Mutations in a nanobody directed at an Agarivorans regulator

An arginine projecting from a helix marks the site studied on the target, a putative transcriptional regulator from Agarivorans. All structures and mutational effects described here come from computation, and none is measured experimentally.

Target sequence: MANTQIKKAKITSERVKPTKGRPEVDAAGRDLFLKQVTSGLLEGHLTQGQALKELRLKVLNLKQEQYASMVGVSRKVLSQIENDKGNFSFSIINKVFRPVGLQVGIIPRHQDVLRDALLTPSNKYNLKD

Starting nanobody: QVQLVESGGGLVQAGGSLRLSCAASRRISGFDIVAWFRQAPGKEREFVAKIEMSDGSTTYGDSVKGRFTISRDNAEYLVYLQMDSLKPEDTAVYYCAAIDGPVDDKYLGPLAYWGQGTQVTVSS

Modelled complex:
Amino acid sequence: MANTQIKKAKITSERVKPTKGRPEVDAAGRDLFLKQVTSGLLEGHLTQGQALKELRLKVLNLKQEQYASMVGVSRKVLSQIENDKGNFSFSIINKVFRPVGLQVGIIPRHQDVLRDALLTPSNKYNLKD
Amino acid sequence: QVQLVESGGGLVQAGGSLRLSCAASRRISGFDIVAWFRQAPGKEREFVAKIEMSDGSTTYGDSVKGRFTISRDNAEYLVYLQMDSLKPEDTAVYYCAAIDGPVDDKYLGPLAYWGQGTQVTVSS
């Protein structure tokens, strides 16, 4: 009894996919990935739907159904957002993007203007200094 | 470095209750979102509940809605998951997660911190 059940339990437990918390050891690679996705968004190499899908899968490792449940939308709505379909309020977009660290913002339309702004010191507008 | 530790798991009979705790190495209110996930053997990880730290609003997965309650303590070092009317289907390892860490960890975007998990077993 004991040796057979121990072997079976060992084999069964080894089939369970590792789901114990995401290790901090991957933090540097995760940080680089987050920067790459953000850069791709700002430079127009990724749509917001593409960026959401990448971050949901690669950072949170959640299926659409689980993510949609977390952010309080239907899976269909999430799928539409990830495929750049439909017309959704800023409130819904902010809610959906919040777990992946993004929000709706107004940015310059032209990449040269955006880059120049990001490289320009903002100390003239240090209103909370 | 943020560390999350879950506790309060154990064996309980169907219909019973358990309360899980998630302890953080600093004030848990410094995160934007604290959430619980779970994973049963042979299944994918599943969202259970979250609390928005800014306004206290909560969201629940459909399978636990009405039975589970997420809350935080007044000192904001702990987040709880009260689990009532437990079913055998609730058997899983439960994980706490925190998203959008505080400014003193620098801006890390959607970096998630995860605990190691606590086992909940519901017998029929």

This arginine, R98, forms salt bridges with binder D32 and E52. The binder's CDR3 loop meets target R30, L34, L60 and P99, while its framework lies against L62, K63, Q66 and M70. Each mutant is made from and compared with the reference, the best design so far.

The first mutant combines M53L in CDR2 with A112Y in CDR3. M53 has no stable contact, while A112 touches target L60 and makes a backbone hydrogen bond to R30. The mutant is predicted to bind more tightly and becomes the reference. In a shifted pose, Y112 keeps the bond and rests against target R30 and V59, while L53 stays free. A larger, polar-tipped side chain may suit position 112, although neither mutation is tested alone.

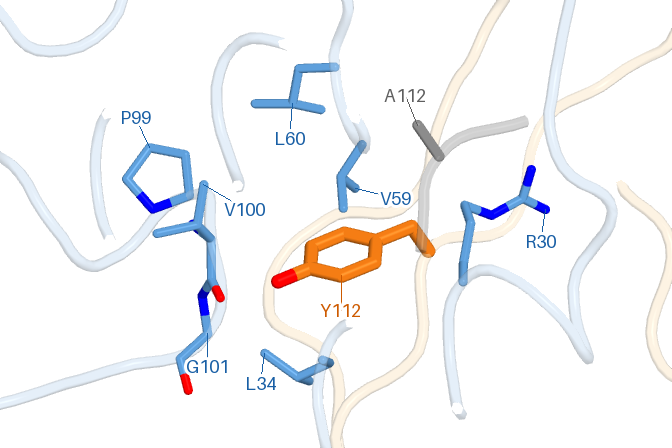
A112Y, with the old side chain gray and the new one orange, near target R30, V59 and L60 in blue. Here and below, any dashes link polar atoms that lie close in one sampled model; only those that persist from model to model count as bonds in the text.

D100E and P110K alter CDR3, where D100 has no lasting partner and P110 lies against target L34. The modelled interaction gets much weaker. No reliable pose emerges, possibly because a flexible, charged lysine is a poor replacement for proline beside leucine.

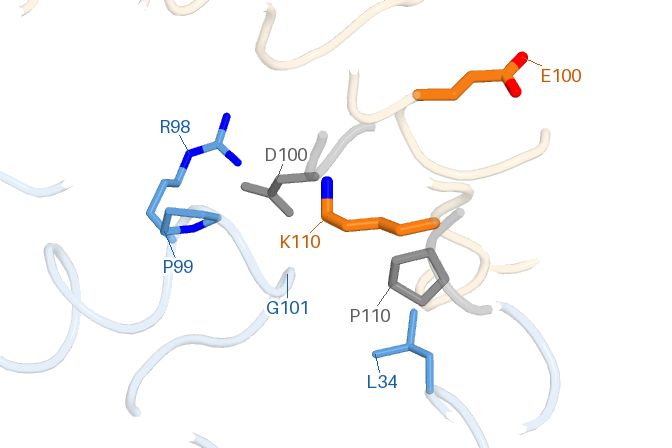
P110K and D100E with target L34, R98, P99 and G101.

D100E is next paired with Y112S, replacing the tyrosine that contacts target R30 and V59. This mutant comes out behind in the prediction. Serine only grazes the site, the backbone bond to R30 disappears, and binder K50 loses its packing against target M70. Serine is probably too small here.

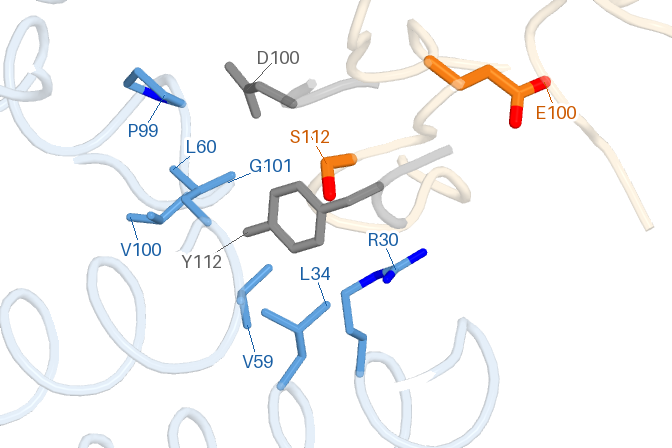
Y112S and D100E with target R30, V59, L60 and P99.

D32I replaces the CDR1 aspartate paired with target R98, and S54I a CDR2 serine that brushes the same arginine. The mutant is expected to be a weaker binder. Both isoleucines merely skim R98. Binder E52 gains packing there, but apparently too little to offset the lost salt bridge.

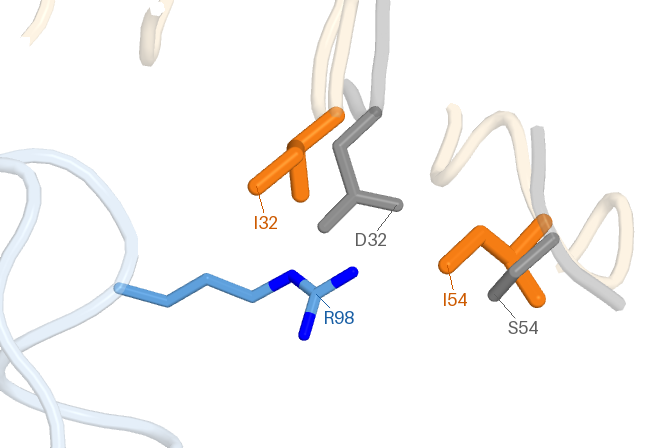
D32I and S54I beside target R98.

T59Q changes a CDR2 residue at the fringe of target S69 and M70, and L108N an unengaged CDR3 residue. Predicted binding is essentially unchanged, and the reference stays. Q59 remains peripheral, and new hydrogen bonds from binder Q39 and R45 to the target backbone around G21 bring no evident advantage.

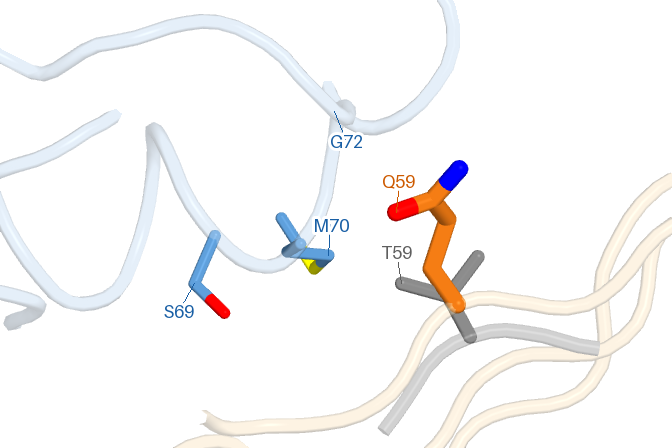
T59Q near target S69, M70 and G72.

T59Y and P110Y put tyrosines at that peripheral position and at the proline touching target L34. The modelled interaction gets weaker. Y59 hardly reaches target M70, and Y110 contacts L34 and G101, but binder Y112 no longer packs against R30. The bulky ring at 110 may unsettle the neighboring part of the loop.

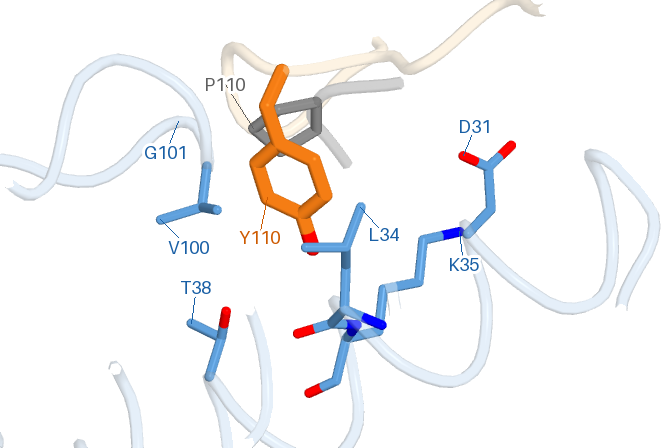
P110Y among target D31, L34, V100 and G101.

D32R reverses the charge facing target R98, while L111N replaces a CDR3 leucine with no stable contact in the reference. The mutant falls far behind in the prediction. It cannot be placed on the target with confidence. Repulsion between the arginines is a plausible cause, though L111N may contribute.

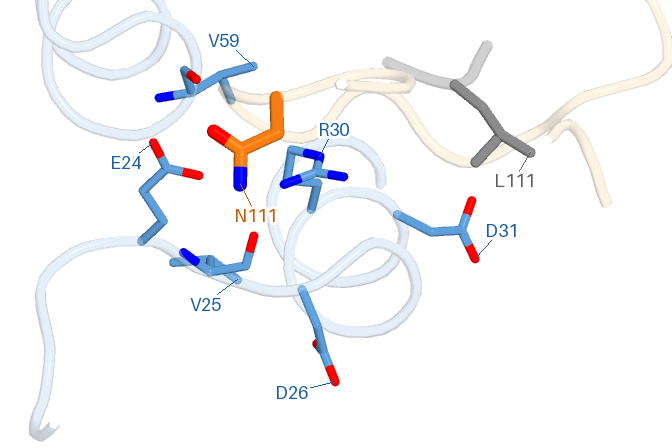
L111N, with the mutant overlaid on the earlier pose, near target D26, R30 and D31.

G30S in CDR1 and D100Y in CDR3 both replace residues lacking a steady partner. The prediction is about level with the reference, which is retained. Neither new residue engages the target, and although the pose shifts and binder Y112 loses its packing against target R30, the net cost appears negligible.

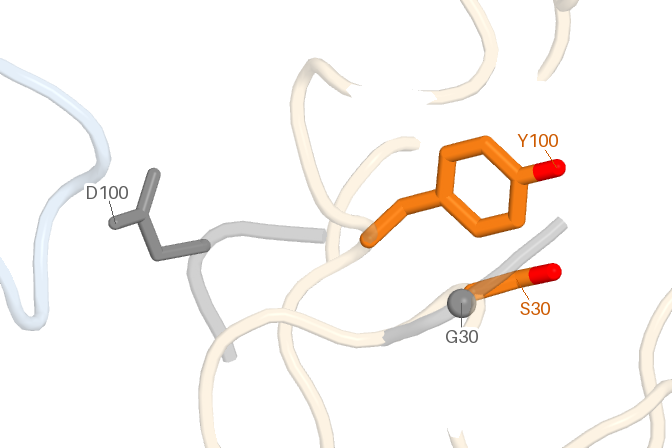
D100Y and G30S, with the old binder overlaid on the new pose and no target residue close enough to draw.

Y107L replaces a CDR3 tyrosine resting on target D31, and Y112F removes the hydroxyl from the tyrosine at target R30 and V59. The mutant is predicted to bind more weakly. L107 makes no lasting contact, and F112 keeps V59 but loses R30, including the backbone bond. Either mutation could be responsible.

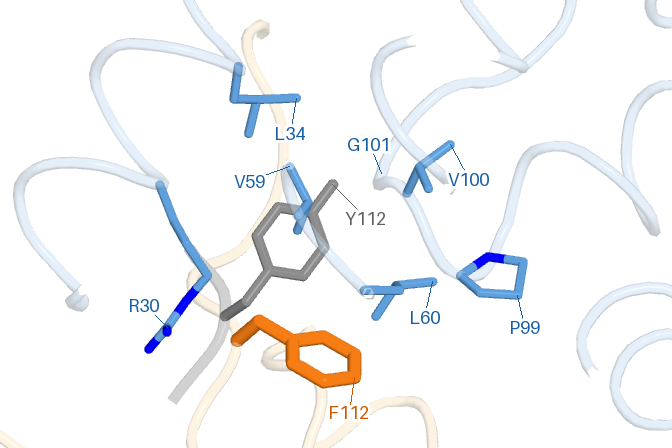
Y112F with target R30, V59, L60 and P99.

Y112N replaces the same tyrosine at target R30 and V59, and Y113D changes its unengaged neighbor. The modelled interaction holds about steady, and neither mutation is kept. D113 stays free, while N112 gives up the packing but retains the backbone bond to R30. In this pose, that bond may matter more than an aromatic ring.

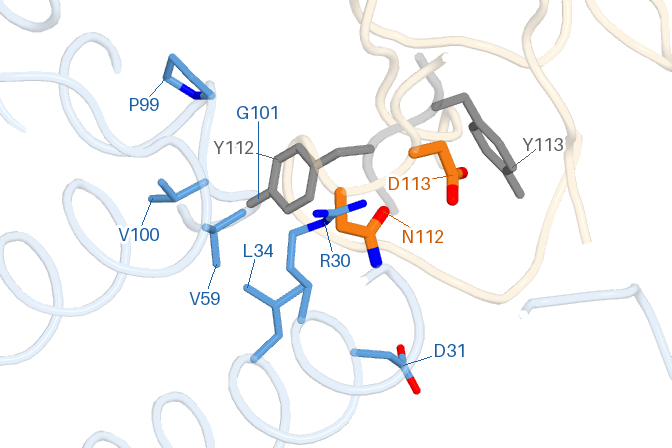
Y112N and Y113D near target R30, D31, L34 and V59.

D32S removes the charge paired with target R98, and Y112F again alters the residue at R30 and V59. A weaker binder is expected. The pose shifts, S32 only brushes R98, and F112 moves to target L60, while binder R45 and F47 lose contacts with L60, L62 and Q66. Losing the salt bridge and the R30 bond probably both count.

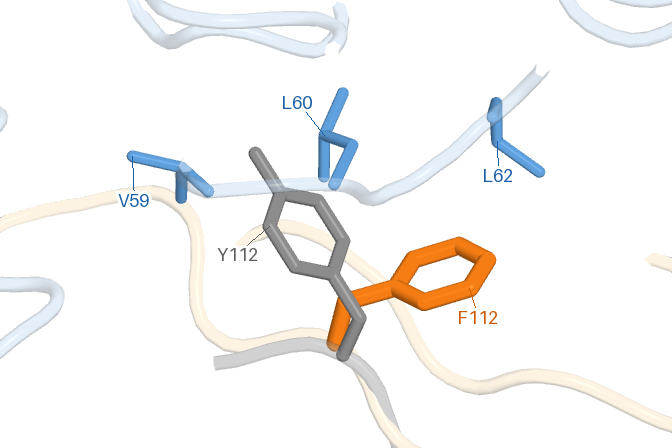
Y112F, with the old binder overlaid on the new pose, near target V59, L60 and L62.

I33Y enlarges a CDR1 residue lying against target R98, and D105V replaces a CDR3 aspartate with no steady contact. The mutant comes out ahead in the prediction and becomes the reference. In a shifted pose, Y33 rests on target P99 and V105 grazes L118. Binder Y112 trades its packing on R30 for L60 and P99, and hydrogen bonds to the P99 backbone. Aromatic rings sit well against proline, which may explain the gain, though the share of D105V is unresolved.

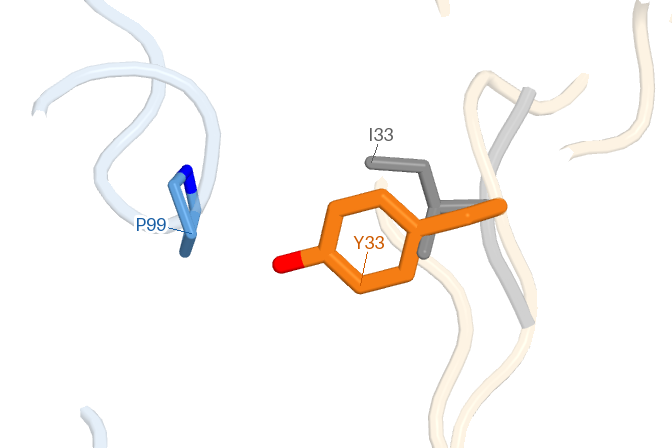
I33Y beside target P99, with the old binder overlaid on the new pose.

P102K changes an unengaged CDR3 proline, and Y112N replaces the tyrosine now contacting target V59, L60 and P99. The mutant is predicted to bind far more weakly. The pose shifts, N112 makes only a backbone bond to target R30, and binder L111 and W114 lose L34 and L60, respectively. Asparagine, tolerated earlier, seems unable to fill the tyrosine's new role, although losing the proline may also matter.

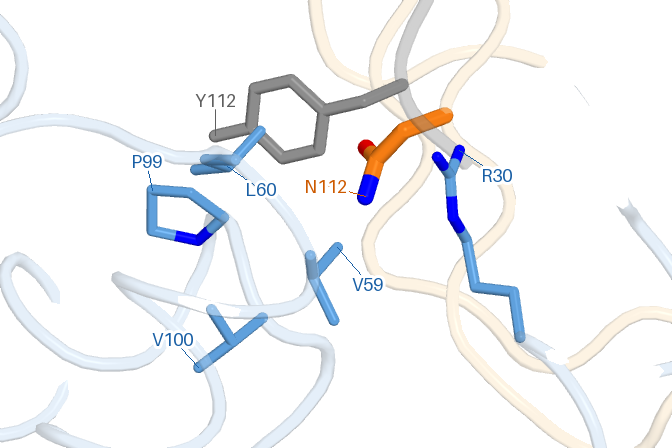
Y112N with target R30, V59, L60 and P99.

P102G replaces that proline with glycine, while Y112F removes the hydroxyl from the tyrosine bonded to target P99. The modelled interaction gets much weaker. The binder adopts a different pose, with F112 against target L60 and M70. The hydroxyl probably helps anchor the ring, but a more flexible loop could also be responsible.

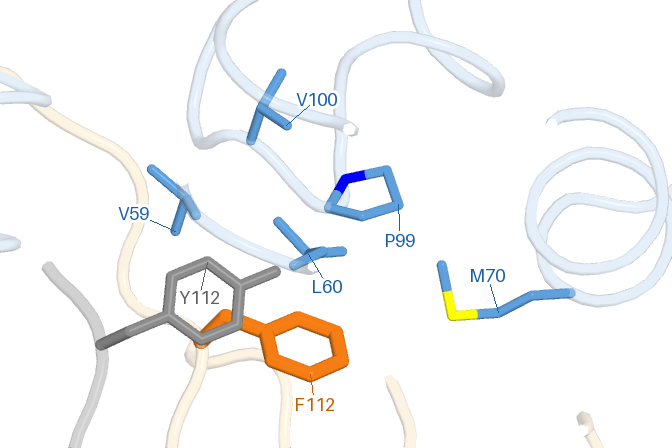
Y112F with target V59, L60, M70 and P99.

D100P and K106S replace CDR3 residues that have no stable target contact. The mutant is expected to be a stronger binder, and both mutations are kept. Neither new residue engages the target, but the pose shifts and framework E44 gains a salt bridge with target K63. The effect is presumably indirect, as the contacts do not show how either mutation produces it.

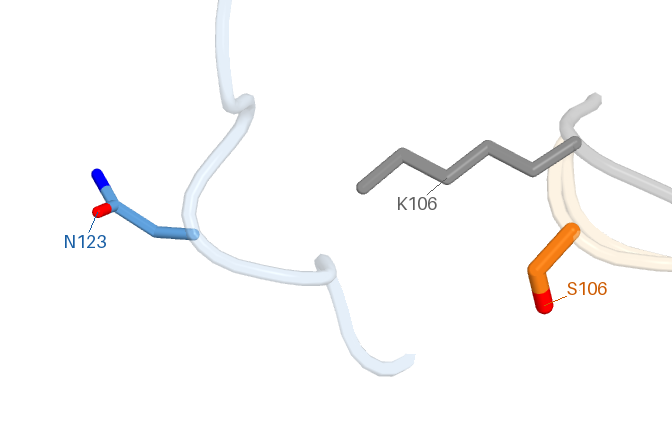
K106S near target N123.

The best design overall carries I33Y, M53L, D100P, D105V, K106S and A112Y. It comes out far ahead of the starting nanobody in the prediction, with a confidently modelled interface.

Final sequence: QVQLVESGGGLVQAGGSLRLSCAASRRISGFDYVAWFRQAPGKEREFVAKIELSDGSTTYGDSVKGRFTISRDNAEYLVYLQMDSLKPEDTAVYYCAAIPGPVDVSYLGPLYYWGQGTQVTVSS

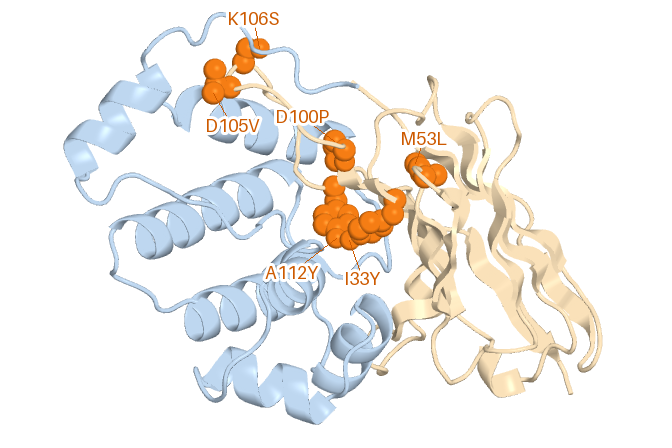
The final complex, with the target pale blue, the binder pale orange and side chains that differ from the start as orange spheres.

The predictions favor a binder that meets target R98 with acidic side chains at 32 and 52, and places tyrosine at 112, its ring against V59, L60 and P99 and its hydroxyl available to the P99 backbone. Nonpolar binder residues I99, L111 and W114 cover target P99, L34 and L60, respectively. In the framework, left unmutated here, aromatic F37 and F47 lie against target M70 and acidic E44 pairs with K63. The pairs Y33 with V105 and P100 with S106 are also favored, although none holds a steady contact in the final model. The predictions argue against neutral or positive residues at 32, lysine or tyrosine at 110, and replacing Y112, with the caution that each of these changes is tested alongside another.